Review of a minibinder against molybdenum cofactor biosynthesis protein

The target is molybdenum cofactor biosynthesis protein from Alphaproteobacteria, possibly one domain of it.

Target sequence: MSYTFEDFEDGDTIKKALAKARITNTRHLLEKCATPKGRSEIAKVTGLDVETLLKLVRGADLLRVKHVGPESMRLLQAAGVETVKALQKQDPAVLTTKLASTNGNHKRQIVERLPNQKAVTAWIEGARSMPIVVFC

Starting binder sequence: SSEENKRDPKGSMKIVESALKRLKKKDGKYAPLLRRLLRIKRAIESAPELSDKDMAALVKVILEVDDIEQ

Backbone model:
Amino acid sequence: MSYTFEDFEDGDTIKKALAKARITNTRHLLEKCATPKGRSEIAKVTGLDVETLLKLVRGADLLRVKHVGPESMRLLQAAGVETVKALQKQDPAVLTTKLASTNGNHKRQIVERLPNQKAVTAWIEGARSMPIVVFC
Amino acid sequence: SSEENKRDPKGSMKIVESALKRLKKKDGKYAPLLRRLLRIKRAIESAPELSDKDMAALVKVILEVDDIEQ
Repeated sequence: MSYTFEDFEDGDTIKKALAKARITNTRHLLEKCATPKGRSEIAKVTGLDVETLLKLVRGADLLRVKHVGPESMRLLQAAGVETVKALQKQDPAVLTTKLASTNGNHKRQIVERLPNQKAVTAWIEGARSMPIVVFC
Repeated sequence: SSEENKRDPKGSMKIVESALKRLKKKDGKYAPLLRRLLRIKRAIESAPELSDKDMAALVKVILEVDDIEQ
């Protein structure tokens, strides 16, 4: 499933910049920005720096995990789980607790409903079963 | 870094082999997609690293495989 960028941090700014490169969803972003050279080329067109593009692409990669939506992606990133590879390595019980702590301690609540351990387990198993497409 | 996929032939081959395994479970229903992936596998086998064109093609094939798997 692909997503538009309005639910990303600074989504309006990001959407406008990426539109200059005809990138309107996370599938387009992954196709064009998965590699360092792709990110360098898109940076020139959009005015975004490569570090910003890498963060966006890592988020788009997380969104490939079944049942992980934009709010869950932001929660994972806030908890320090910024990549699919990092998600693969998590312990479900430990991550579930960390997500609750992260959501409760954040200046602004990230998600309205926390994932339970069953949902987090499914995320981790899904991440382990899929190839990662973001390249250094 | 160990956090990201590498462009080298070994890392790219792991990605390709994982996708091949997933497609083979579909009993050949997606033969055109399988052929595109096998072309990329051959490219990896014939060069020290994938070209930018072949890397883009690999990413695109993987995203199409994602759409098939529920």

All structures and binding effects described here are predicted by computation, and none has been measured.

The first candidate, N5D, shows no real departure in predicted affinity from the starting design, which remains the current lead. In the binder's first helix, Asn5 lies against the target's Ile132 and Phe135 and hydrogen-bonds to the backbone of that C-terminal stretch. Asp5 gives this up for a salt bridge to the target's Lys85, apparently an even trade.

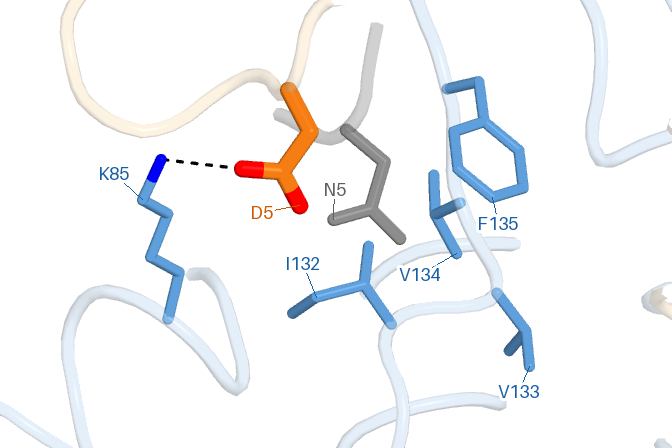
N5D near the target's Lys85, Ile132 and Phe135, with the old side chain gray, the new one orange and target residues blue. Dashes in these pictures mark polar contacts in a single prediction; the text goes by what most predictions agree on, which may be fewer bonds.

The E4K variant is predicted to engage the target about as strongly as the current lead, and is not kept. The binder's Glu4 pairs with the target's Arg58 and rests against Cys136, while Lys4 only grazes Lys85 and Cys136. Since reversing the charge costs so little, that salt bridge probably contributes little.

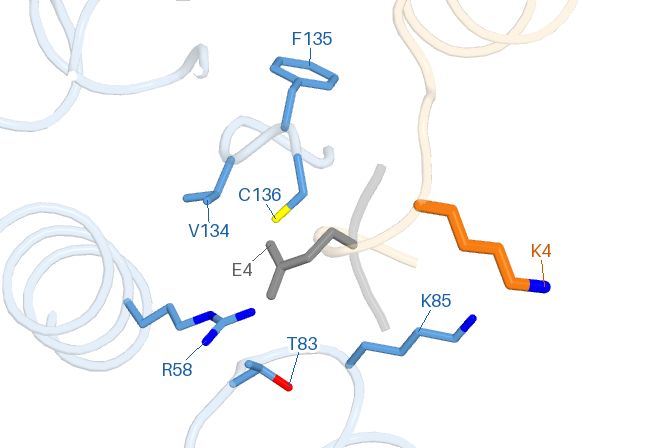
E4K beside the target's Arg58, Lys85 and Cys136.

When D52E is introduced, predicted binding improves, and this candidate becomes the current lead. Asp52, in the binder's third helix, forms a salt bridge with the target's Lys37. Glu52 stays against Lys37 but instead hydrogen-bonds to its backbone and to the target's Thr35. The extra methylene plausibly brings the carboxylate within reach of these partners.

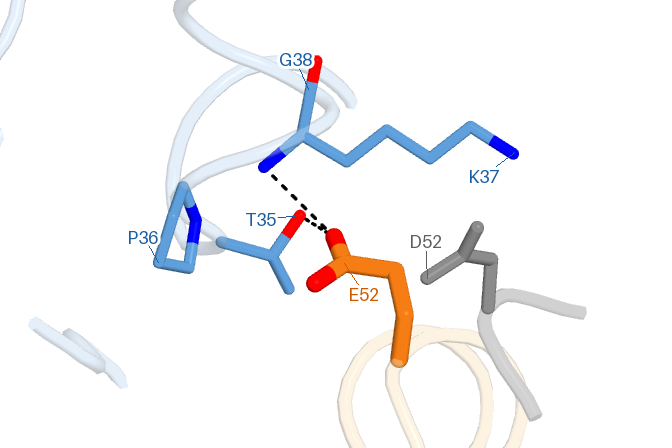
D52E beside the target's Thr35 and Lys37.

For R7V, predicted affinity declines from the current lead, so Arg7 stays. This first-helix arginine lies against the target's Ile132 and Phe135, whereas valine reaches only Phe135. The binder's Leu50 also loses Phe135, and Glu52 loses its backbone hydrogen bond. Valine's shorter reach and poorer fit to a helix may both matter.

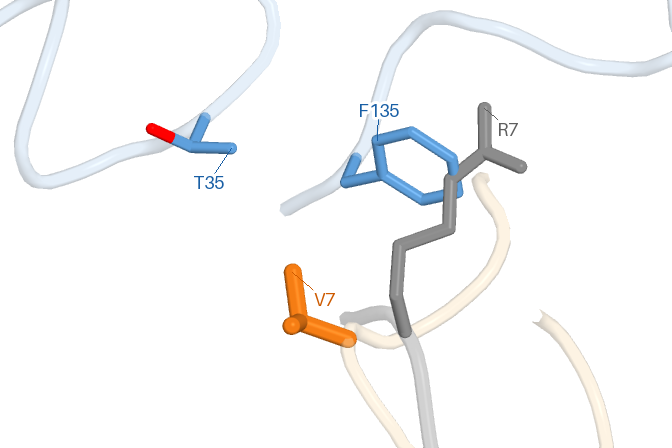
R7V near the target's Thr35 and Phe135, with the old binder laid onto the new pose.

The variant carrying D66N and D67G is predicted to engage the target less strongly than the current lead, and is dropped. Late in the binder's third helix, Asp66 and Asp67 pair with the target's Arg64 and Arg27, respectively. Asn66 merely brushes Arg64 and Pro131, and Gly67 has no lasting contact. Losing both salt bridges is a likely cause, and glycine may loosen the helix, but the two changes cannot be separated.

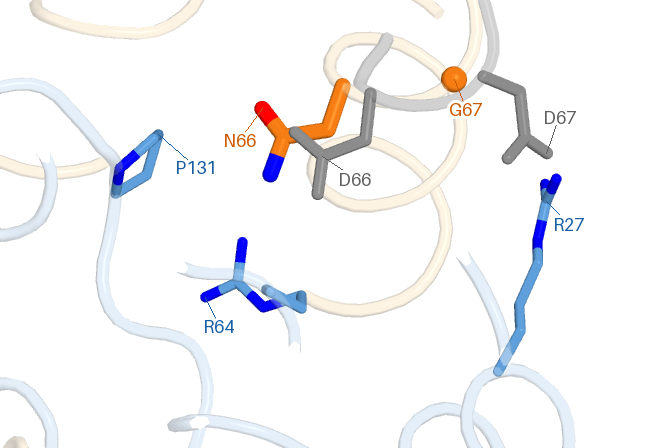
D66N and D67G near the target's Arg27, Arg64 and Pro131.

With A56L, modelled binding improves, giving a new current lead. Ala56, in the binder's third helix, just reaches the target's Thr35, and leucine makes only light contact with Thr35 and Glu31. Farther off, the binder's Glu3 gains a hydrogen bond to the target's Thr83 and Glu4 meets Val134 and Phe135, while some other contacts lapse. The local contacts do not clearly explain the gain.

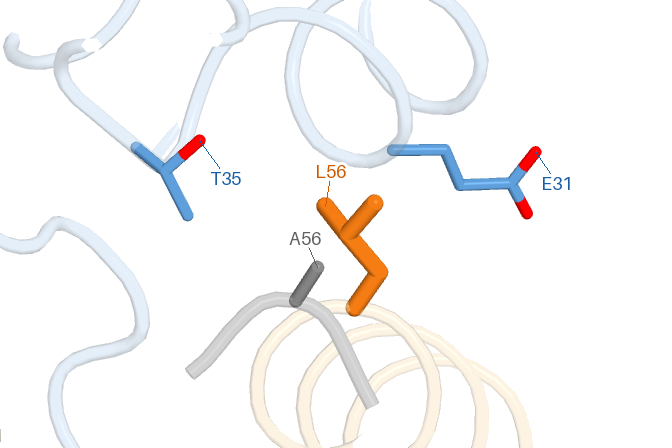
A56L beside the target's Glu31 and Thr35.

K53E brings a decline in predicted affinity from the current lead and is set aside. Neither lysine nor glutamate at this third-helix position holds a contact with the target, so contacts offer no explanation. Placing another negative charge beside the binder's Glu52 and Asp54 might be unfavorable.

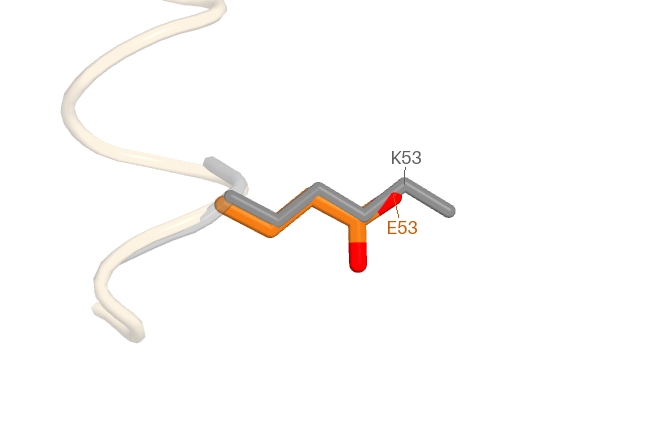
K53E, with no target residue close enough to be drawn.

The variant combining I15L and D67S is predicted to engage the target more strongly than the current lead, and replaces it. In the binder's first helix, Ile15 touches the target's Phe135 in the preceding model, while Leu15 sits against Pro131. The binder's Ser12 also gains Pro131 and a hydrogen bond to the Ile132 backbone. Ser67 gives up the salt bridge to the target's Arg27, so that pair appears dispensable here, although neither change can be credited alone.

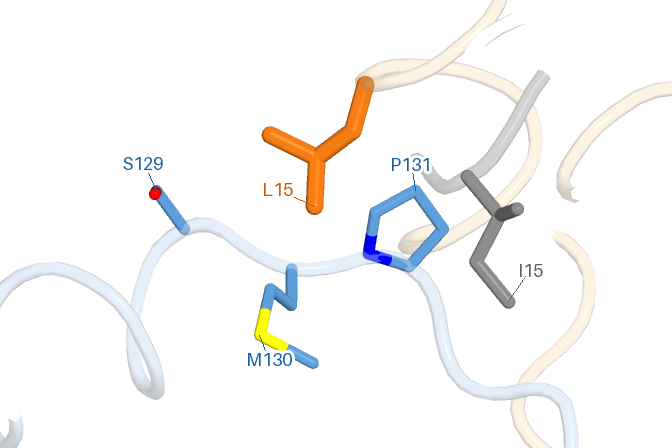
I15L near the target's Met130 and Pro131, with the old binder laid onto the new pose.

Introducing P9A improves predicted binding, and the candidate takes over as the current lead. The binder's Pro9 has no persistent target contact, but Ala9 rests against the target's Phe135. Nearby, the binder's Asp8 gains a salt bridge to Lys85 and contact with Ile132, and Asn5 hydrogen-bonds to the Cys136 backbone. Replacing proline restores a backbone NH and may let the first helix settle along the target's tail.

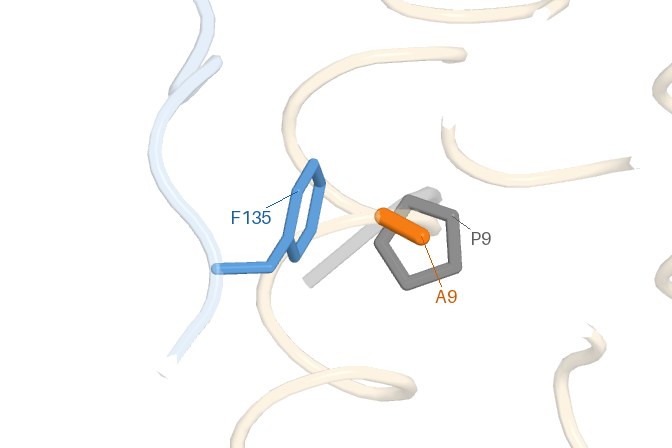
P9A beside the target's Phe135.

For S1N with S12Y, predicted affinity falls far below the current lead, and both are discarded. The binder's N-terminal Ser1 skims the target's Cys136, a contact Asn1 lacks. Tyr12 meets Phe135 in place of serine's contact with Pro131 and hydrogen bond to the Ile132 backbone. The binder's Glu4 and Asp8 both lose their salt bridges to Lys85. The ring may be too bulky here, but either change could be responsible.

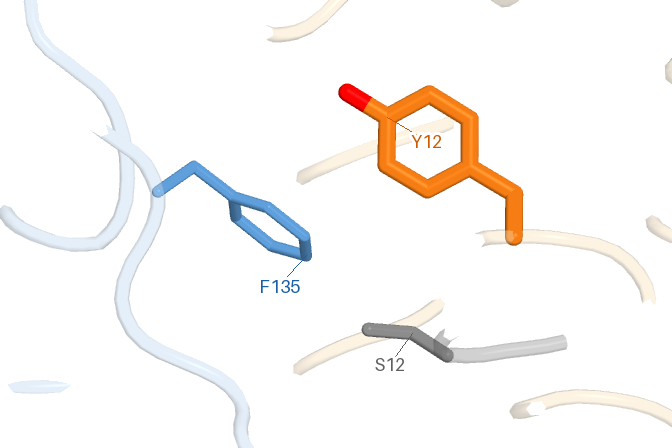
S12Y near the target's Phe135, with the old binder laid onto the new pose.

The A9S variant is predicted to engage the target far less strongly than the current lead, so Ala9 stays. Serine loses alanine's contact with the target's Phe135 and the binder shifts, giving up both Lys85 salt bridges and the Asn5 bond to Cys136. A hydroxyl probably suits this aromatic neighbor poorly, and serine is also less inclined to form a helix.

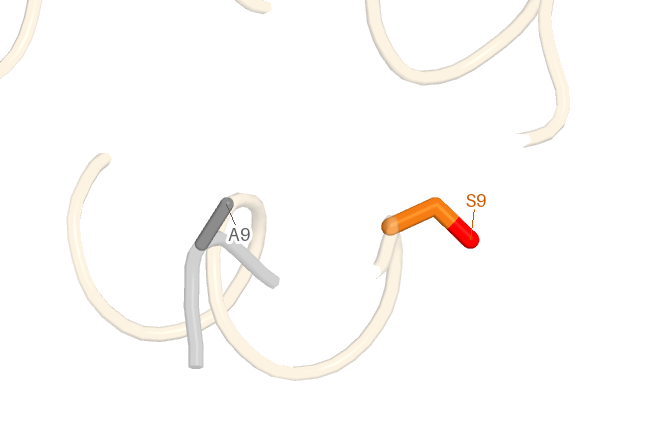
A9S with the old binder laid onto the new pose and no target residue close enough to be drawn.

When V59K is introduced, predicted binding is greatly weakened, and the change is dropped. Val59, in the middle of the binder's third helix, nestles among the target's Ala34, Val133 and Phe135. The lysine variant yields no reliable bound arrangement, so its contacts are unknown. Burying a long, charged side chain in this nonpolar patch is the likely problem.

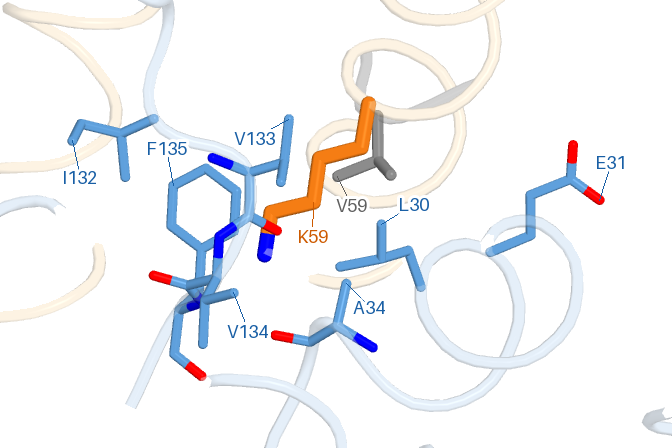
V59K laid onto the earlier design's pose, near the target's Ala34, Val133 and Phe135.

S1M gives a large decline in predicted affinity from the current lead and is not kept. Met1 lacks the binder serine's faint contact with the target's Cys136. The binder moves, with Glu4 switching from the target's Lys85 to Arg58, Asp8 losing Lys85 and Asn5 losing its bond to Cys136. So faint a contact hardly explains the loss, though serine may help by capping the first helix.

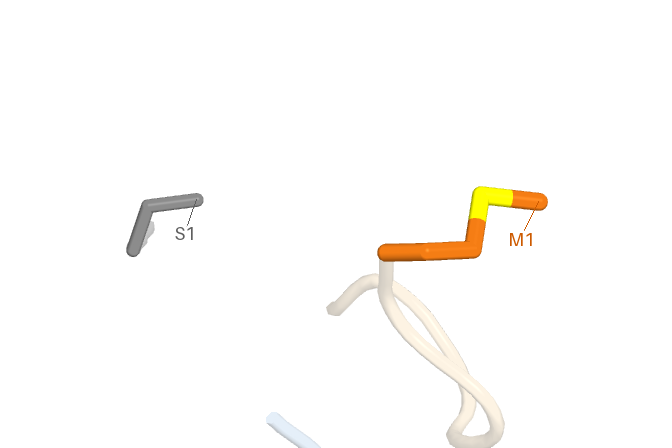
S1M with the old binder laid onto the new pose and no target residue close enough to be drawn.

The I62V variant is expected to engage the target about as strongly as the current lead, which stands. Both side chains reach from the binder's third helix to the target's Pro131 and Val133. A branched, nonpolar residue seems sufficient, with or without the extra carbon.

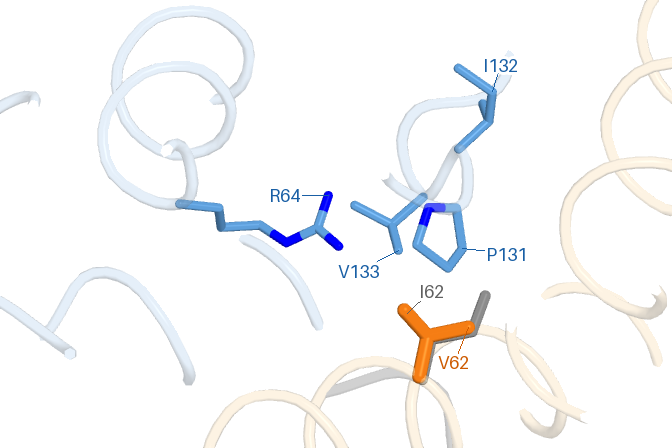
I62V beside the target's Pro131 and Val133.

When E4D and A9M are introduced together, predicted binding is essentially unchanged, and neither is adopted. The shorter Asp4 loses the binder's Glu4 salt bridge to the target's Lys85, while Met9 keeps alanine's contact with Phe135. Either both changes are mild or their effects cancel.

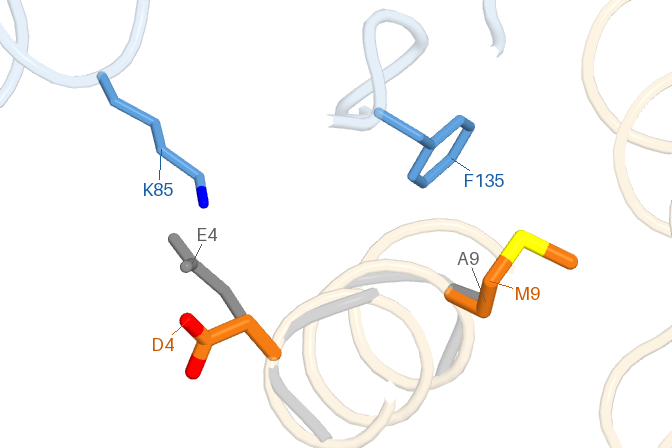
E4D and A9M near the target's Lys85 and Phe135.

For K60T, predicted affinity drops far below the current lead, so Lys60 is retained. This third-helix lysine has no consistent target contact in the current lead, and threonine only brushes the target's Arg27 and Glu31. Yet the binder shifts and loses its Lys85 salt bridges and the Asn5 bond to Cys136. Local contacts do not account for this, although a beta-branched residue could disturb the helix.

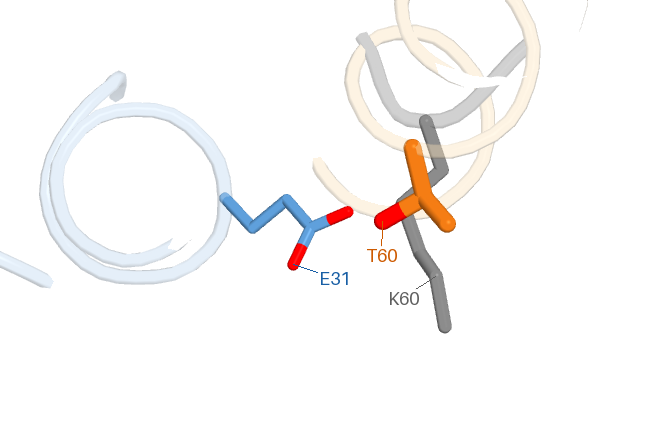
K60T beside the target's Glu31.

The L15M variant is predicted to engage the target as strongly as the current lead, or nearly so, and is not carried forward. The binder's Leu15 touches the target's Pro131, and methionine extends to Ser129 and Met130 as well. The wider contact brings no evident benefit, perhaps because a more flexible side chain costs more to hold still.

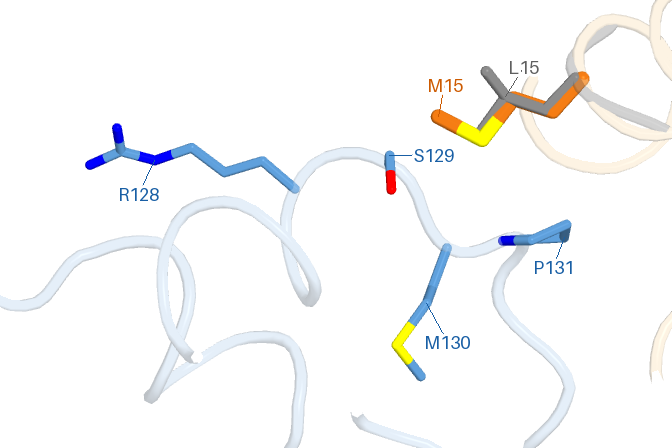
L15M beside the target's Ser129, Met130 and Pro131.

Introducing A9M alone leaves predicted binding essentially unchanged, and the current lead stays. Like alanine, the binder's Met9 lies against the target's Phe135, though Val59 loses that contact. Set beside proline and serine, this suggests that position 9 needs a nonpolar, helix-friendly residue more than a particular size. It also implies that E4D did little in the earlier pair.

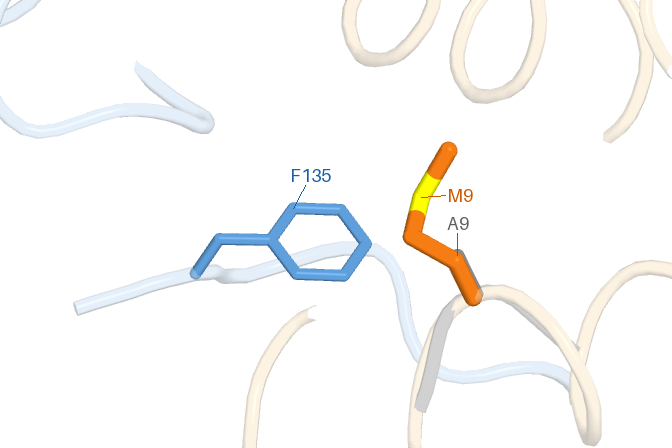
A9M beside the target's Phe135.

The best design overall is the P9A candidate, which also carries I15L, D52E, A56L and D67S. It is predicted to bind far better than the starting design, and its interface is modelled with confidence.

Final binder sequence: SSEENKRDAKGSMKLVESALKRLKKKDGKYAPLLRRLLRIKRAIESAPELSEKDMLALVKVILEVDSIEQ

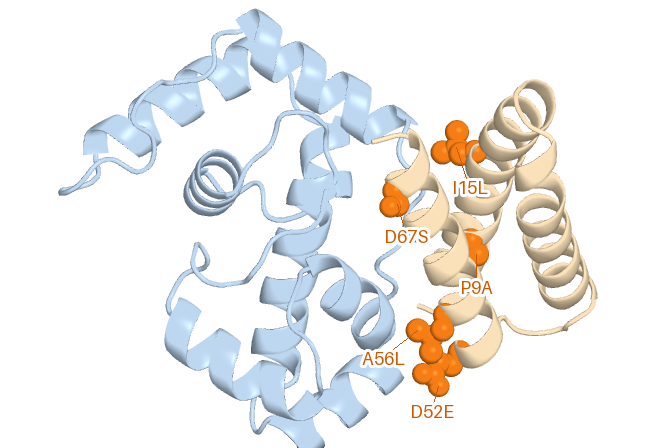
The final complex, with the target pale blue, the binder pale orange and side chains that differ from the start as orange spheres.

The predictions favor a binder that covers the target's nonpolar tail, from Pro131 to Phe135, with two helices. On the binder's third helix, Val59 sits centrally against Ala34, Val133 and Phe135, flanked by Met55, Leu63 and isoleucine or valine at 62. On the first helix, the models favor alanine or methionine at 9 against Phe135, and leucine or methionine at 15 against Pro131.

Around that core, the predictions prefer Glu52 and Leu56 near the target's Thr35. The best model also has binder Asn5 and Ser12 hydrogen-bonding to the tail's backbone, Asp8 paired with the target's Lys85 and Asp66 with Arg64, though none of these is shown individually to be essential. Salt bridges from binder positions 4 and 67 look optional.

The predictions argue against lysine at binder position 59, serine or proline at 9, and valine at 7, and less specifically against the pairs S1N with S12Y and D66N with D67G. They also favor keeping the binder's Ser1, Lys53 and Lys60, where replacements weaken modelled binding even though these residues make little direct contact.